A tyrosine sits on one of the target's helices, at the end of a greasy stripe of valine, leucine and alanine with charged residues on either side. That is our site, on a polymerase beta nucleotidyltransferase domain-containing protein from Marinobacter psychrophilus. Every structure and binding effect you will meet here is inferred by computation, and none is observed in an experiment.

Here is the target: MVLVNQVDIREPILTFAEALSKEFDVVQLVLYGSRARGDYCAESDTNVAVLLRGENEGLREFVDVKLALASVAYEILLVTGVRIRPHPVWEAEWSNPERSRPVDLEVLERIASEGIVVWQA

And here is the starting design, an 89-residue minibinder: SLERFFRRMKREVNENDGNEDGDELRKEAREFFSEYIDENDDDDDDDEFFREVTFLLDAYIDFFFGRYDRRRRRKRRRRRDRDRDRRRR

Computed backbone of the complex, before any changes:
């Protein structure tokens, strides 16, 4: 599996999940992008969709949550050198993609085609 | 407004000297984006505006929460390279 083959990101992802769970009701983390596809390099970011329980109330909540996720990821970058690029996705949007905004739909489509669940509550 | 956004980012980098607390960066970004959204409140359901905000947000995050603090990396790289020229390795 991807985490078995990418030992350098395994512990950072687990630390990220633990830290997020203190602030958010995280359902699961999904790796996508080059590291999920296997065509990454050492400098590749670790793109992680953060599946959150509930639904997004709007653009302001999206911005607030994404900044919060980025702040946690920044601390992990400083300690480990691994850059996690988080993107929030809400359970309601995941369950019903036709109600998703265009940006979330793009992420949902990437997750569906290449996503790998790397952590689950 | 994109030029204003990047000019503000440039100013904040110069003021932070590369050691900014993640909480301060989050607070500053939250204030900026709140104001940006307020200025365009009539368009908040517009898919194009959502894409624009997402783009700016990703750019802010990539620049300030990224793999390198450009000022810190430039200082550290320059100084450490000169120290290594002294053949201490």
């Amino acid at each position: 599996m991807v985490l078995v083959n990418q030992v350098d990101i395994r512990e950072p992802i687990l630390t990220f999940a633990e830290a997020l769970s203190k602030e958010f009701d995280v359902v699961q983390l999904v790796l996508y992008g080059s590291r999920a596809r296997g065509d990454y390099c050492a400098e590749s970011d670790t793109n992680v969709a953060v599946l959150l329980r509930g639904e997004n109330e709007g653009l302001r909540e999206f911005v607030d949550v994404k900044l919060a996720l980025a702040s946690v990821a920044y601390e992990i970058l400083l300690v480990t050198g691994v850059r996690i690029r988080p993107h929030p996705v809400w359970e309601a949007e995941w369950s019903n993609p036709e109600r998703s905004r265009p940006v979330d739909l793009e992420v949902l489509e990437r997750i569906a085609s290449e996503g790998i669940v790397v952590w689950q509550a | 407004s994109l030029e204003r956004f990047f000019r503000r980012m440039k100013r904040e980098v110069n003021e932070n000297d590369g050691n900014e607390d993640g909480d301060e960066l989050r607070k500053e970004a939250r204030e900026f984006f709140s104001e940006y959204i307020d200025e365009n409140d009539d368009d908040d359901d517009d898919d194009e505006f959502f894409r624009e905000v997402t783009f700016l947000l990703d750019a802010y995050i990539d620049f300030f929460f990224g793999r390198y603090d450009r000022r810190r990396r430039r200082k550290r790289r320059r100084r450490r390279d000169r120290d290594r020229d002294r053949r201490r390795r």

The binder's second and third helices cover the stripe. Its I37, F49, F50 and V53 gather around target L59, while its A29, L57 and I61 meet target L67. Its L25 and F65 rest against our tyrosine, Y74. Along the edges, binder R30, D38 and D58 form salt bridges with target D64, R60 and K66, respectively. Each candidate makes one or more replacements in the baseline, the best binder so far.

We begin with R30I+D58E+F65M, and predicted binding is unchanged. On the second helix, isoleucine gives up the salt bridge to target D64. On the third, the longer glutamate bridges to target R85 as well as K66, and methionine stays on Y74 while trading S71 for A73 and R83. Gains and losses may cancel, and we keep the starting design.

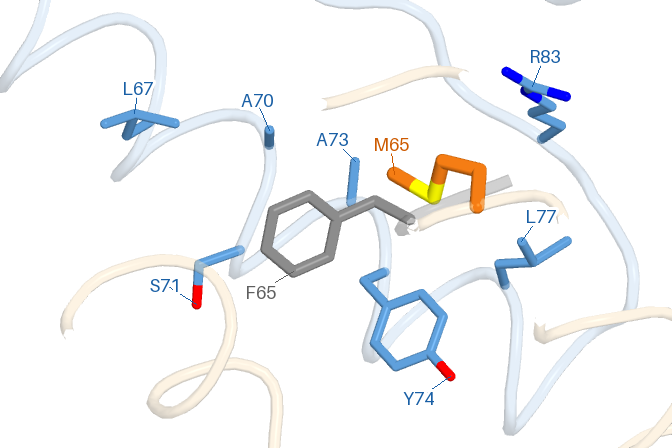
F65M beside target A70, Y74 and R83, with the old side chain gray, the new one orange and target residues blue. Throughout, dashed lines are the polar contacts of just the one model drawn; a bond that most other predictions lack is treated as absent in the text.

F64D also ranks level with the baseline. This third-helix position only grazes target Y74, as phenylalanine or as aspartate, although the binder settles differently. The ring apparently contributes little here.

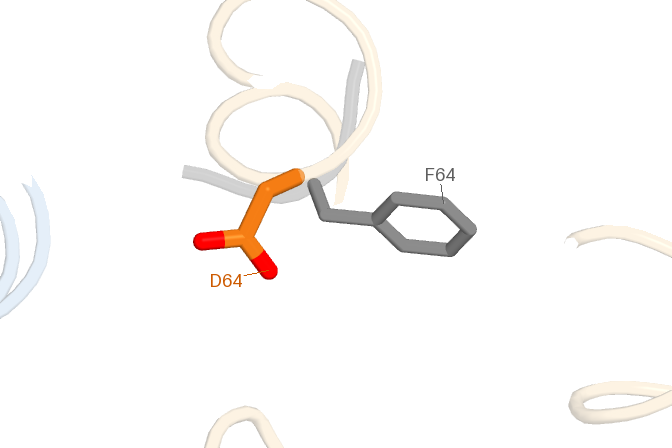
F64D, with no target residue near enough to draw.

With E20G, predicted binding holds steady. The loop glutamate brushes target Y74 and glycine has no lasting contact, so there is probably little to lose.

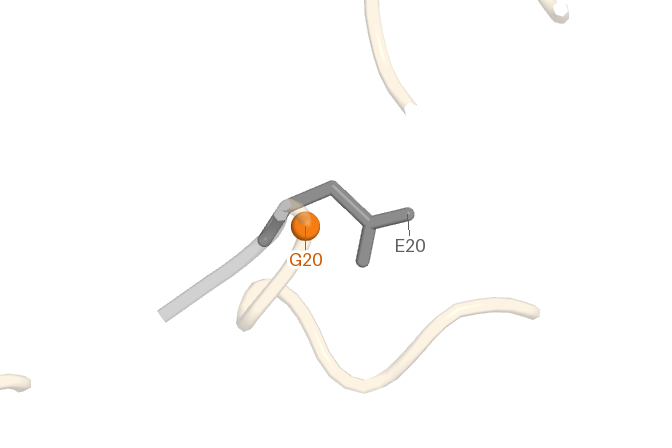
A close view of E20G, with no target residue in drawing range.

D41V, in another loop, leaves the ranking where it is. Valine drops the aspartate's faint contact with target R60, suggesting that this charge is too peripheral to matter.

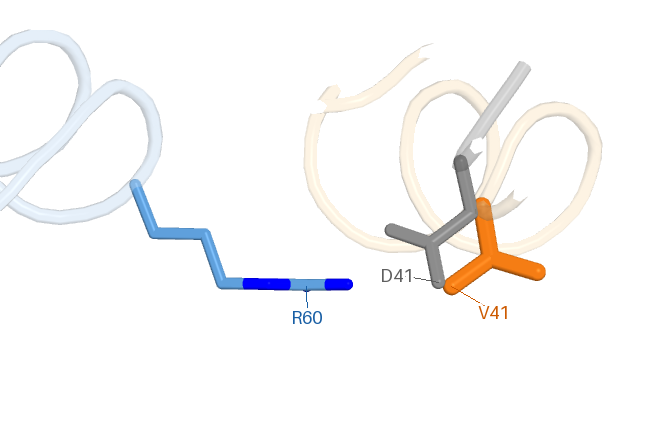
D41V alongside target R60.

For R67I, predicted binding is again unchanged. This third-helix side chain exchanges a glancing contact with target R83 for one with Y74, and neither amounts to much.

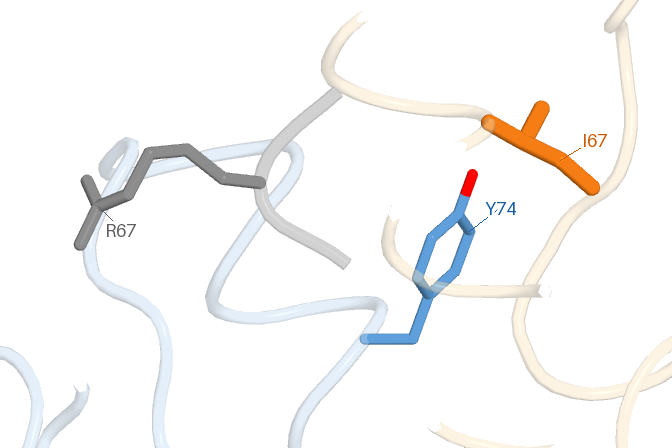
R67I near target Y74, with the old binder overlaid on the new pose.

Now F33V, which ranks about the same. On the second helix, both phenylalanine and valine lie against target V63, so a smaller hydrophobic group seems sufficient. The starting design remains our baseline.

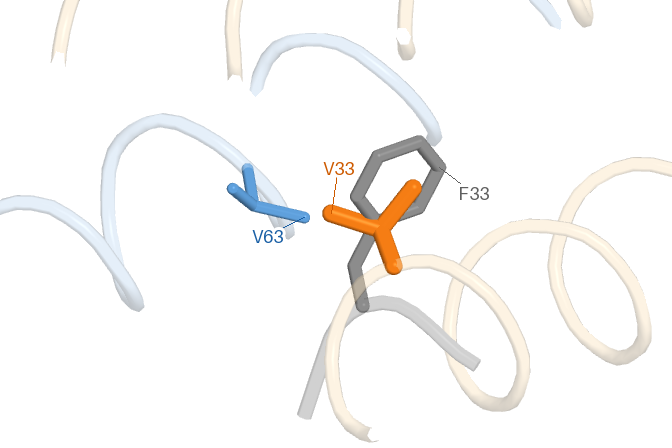
F33V facing target V63.

Next comes D21T, and predicted binding is improved. The loop aspartate sits at the fringe of target E75, and threonine lightly touches both E75 and Y74. Removing a negative charge near a glutamate plausibly eases repulsion, though such faint contacts cannot settle the matter. We carry T21 into the new baseline.

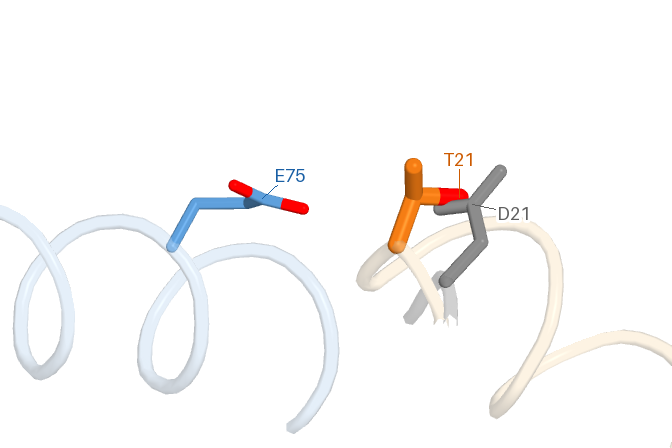
D21T next to target E75.

F65M on its own ranks worse. The phenylalanine lies across target L67, A70, S71 and Y74, whereas methionine leaves L67 and S71 and reaches toward A73, L77 and R83. Binder L25 also loses Y74. A flexible chain may fill this spot less well than a flat ring, a cost that its companions or the earlier background could have masked before.

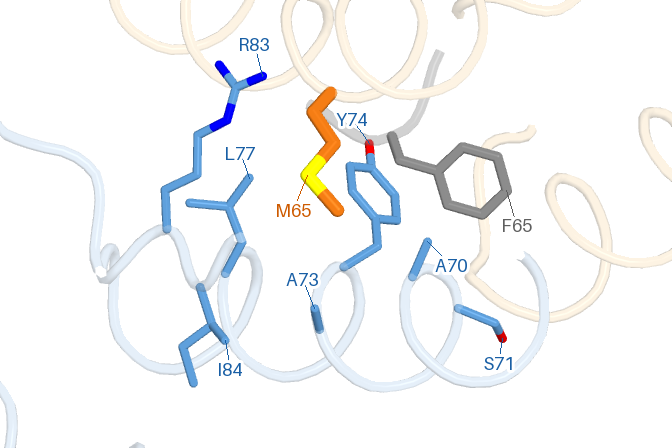
F65M among target A70, S71, A73, Y74, L77 and R83.

With F33G+F64Q+F65W, predicted binding is sharply reduced. Glycine all but releases target V63, glutamine only skims Y74, and the bulky tryptophan lies over target D45, L77, R83 and R85 instead of the ring's former patch. The binder repositions, and its G22 loses backbone hydrogen bonds to target S71 and E75. Glycine also tends to destabilize helices, but we cannot single out a culprit.

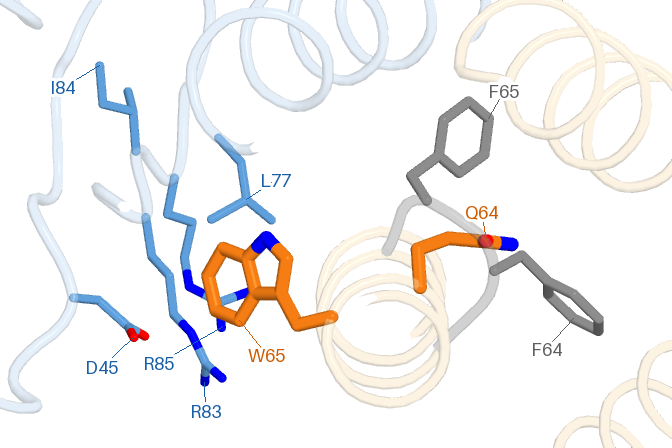
F65W and F64Q with target D45, L77, R83 and R85, the old binder superimposed on the new pose.

A29V+F33L+R80Q ranks far worse. Valine and leucine keep their predecessors' partners, target L67 and V63, and loop position 80 stays clear of the target. Nearby, however, binder L25, R26 and R30 lose their packing against target Y74, S71 and L67. Perhaps a branched valine crowds the second helix away from the surface, although it is not tested alone.

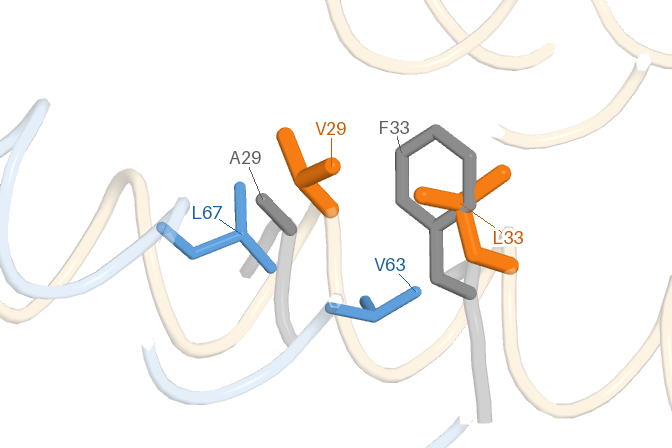
A29V and F33L opposite target L67 and V63.

Take E20A+F64L+R72F, which ranks better. Leucine sits properly against target Y74, which the phenylalanine only grazed, while A20 and F72 make no sustained contact. The binder shifts: its F33 gains target L67 and its D58 gains a backbone hydrogen bond with target R85, while its G22 hydrogen bonds disappear. Leucine's fit is a tempting explanation, but the replacements arrive together. All three join T21 in the baseline.

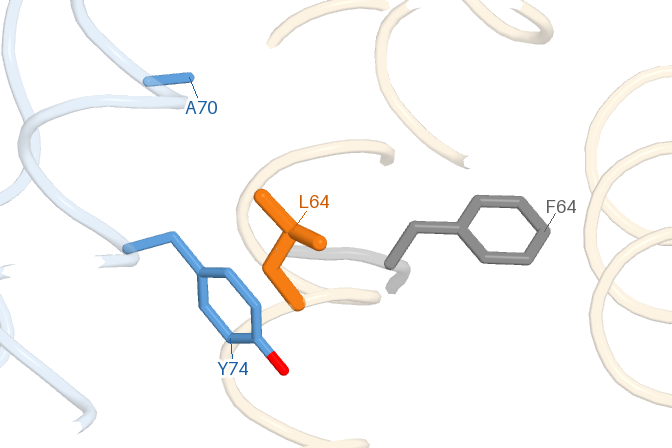
F64L beside target A70 and Y74.

Predicted binding is reduced by F5M+R26K+L64F. Position 5, on the first helix, is away from the interface. Lysine on the second helix contacts target L67 where arginine contacted A68, and the restored phenylalanine fails to hold Y74. Binder D58 also loses its links to target R85. Either interface replacement could be responsible.

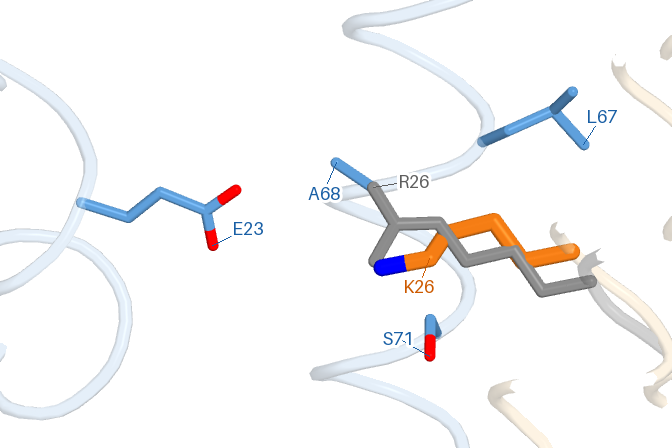
R26K with target E23, L67, A68 and S71.

We try F65M in this setting, and it ranks worse. The baseline's ring now rests on target L77, R83 and R85, and methionine retains only R83. Binder Y60 and Y68 also let go of target A70 and G81. The ring's broad face probably supports this end of the interface better than a flexible, uncharged chain does.

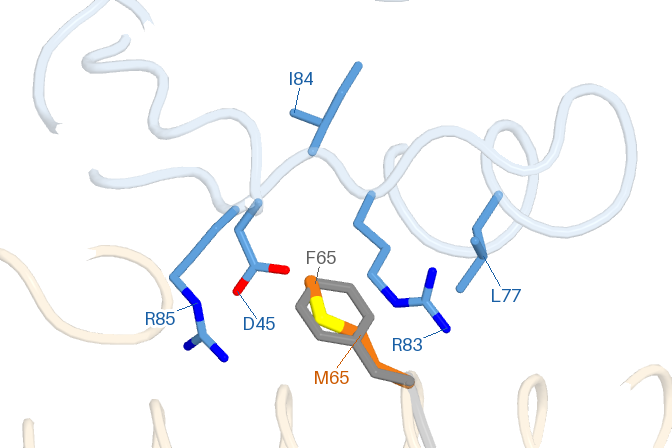
F65M near target L77, R83 and R85.

R26K alone ranks far worse. Notice that lysine keeps the positive charge and the contact with target A68, and even adds L67 and S71. Those local contacts do not explain the drop. Farther off, binder F33 loses target L67 and binder D58 loses its backbone hydrogen bond with R85, so arginine may help seat the whole binder.

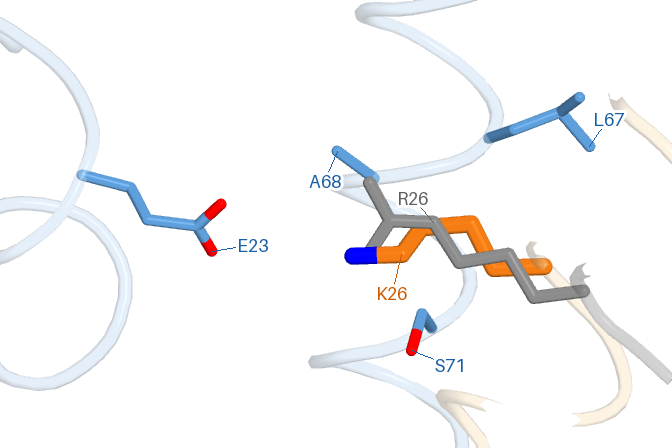
The single replacement R26K, with target L67, A68 and S71.

Under the reversion F72R, predicted binding is unchanged. Arginine brings a positive charge near target R83, where phenylalanine had no regular partner, at no evident cost. So F72, on the third helix, is unlikely to account for the earlier gain, though it stays in the baseline.

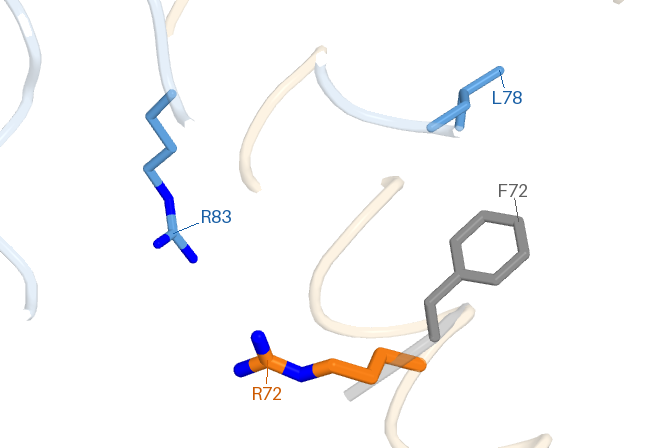
F72R with target L78 and R83.

D44M+D45Y+F65D ranks alongside the baseline. In the binder's loop, methionine brushes target L59, R60 and P102, and tyrosine forfeits a salt bridge with target R101. Aspartate at 65 keeps contact with target L77 and forms a salt bridge with R83. Charge pairing may stand in for the ring, though the loop replacements cloud that reading. None is kept.

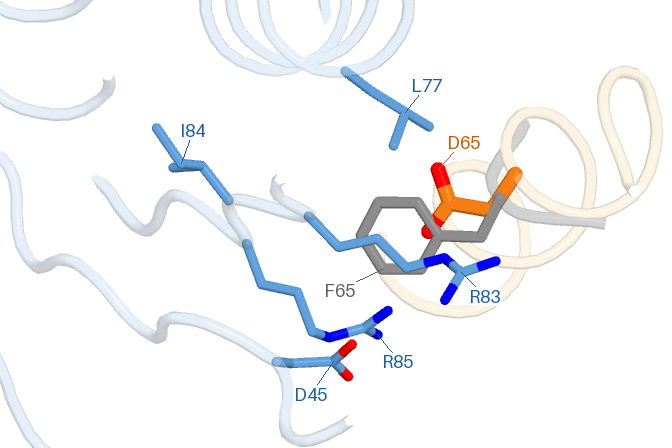
F65D among target L77, R83 and R85.

With G22F+R30E+V53N, predicted binding is greatly reduced. Phenylalanine on the second helix gains packing against target A70, S71 and Y74, yet the binder is displaced. Glutamate puts a negative charge beside target D64, where arginine made a salt bridge, and polar asparagine replaces valine against the oily target L59. Repulsion, poor burial and added bulk are all plausible contributors.

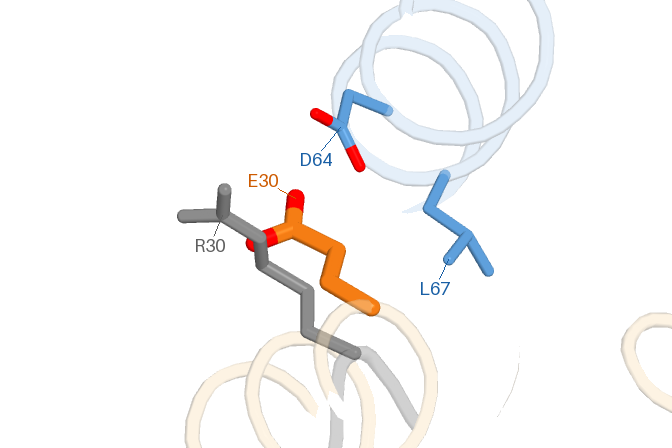
R30E beside target D64 and L67.

Our best design overall therefore carries E20A+D21T+F64L+R72F. It ranks better than the start, and its interface is predicted with confidence.

Its sequence is: SLERFFRRMKREVNENDGNATGDELRKEAREFFSEYIDENDDDDDDDEFFREVTFLLDAYIDFLFGRYDRRFRRKRRRRRDRDRDRRRR

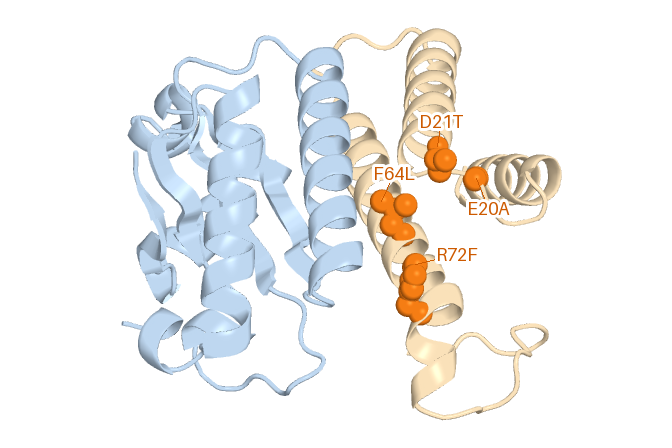
The final complex, with the target pale blue, the binder pale orange and side chains that differ from the start as orange spheres.

So what does this target want? The predictions favor hydrophobic cover along its stripe: binder I37, F49, F50 and V53 around target L59, binder A29, F33, L57 and Y60 along target L67, and binder L64 against Y74. Around that cover, the preferred model pairs opposite charges, with binder R30 at target D64 and binder D38, D47, D58, D62 and D69 facing target R60, R101, K66, R85 and R83. Many of these positions are never varied alone, so their roles are read from the structure.

The single replacements speak most clearly. In the binder, they favor arginine over lysine at 26, neutral threonine over aspartate at 21, and phenylalanine over methionine at 65, where an aspartate paired with target R83 may also serve. Valine is tolerated at 33 in the starting design, and the fringe positions 20, 41, 67 and 72 look permissive. More tentatively, since the evidence comes from combinations, the predictions favor avoiding extra bulk at binder positions 22, 29 and 65, glycine at 33, an acid facing target D64, and a polar side chain against target L59.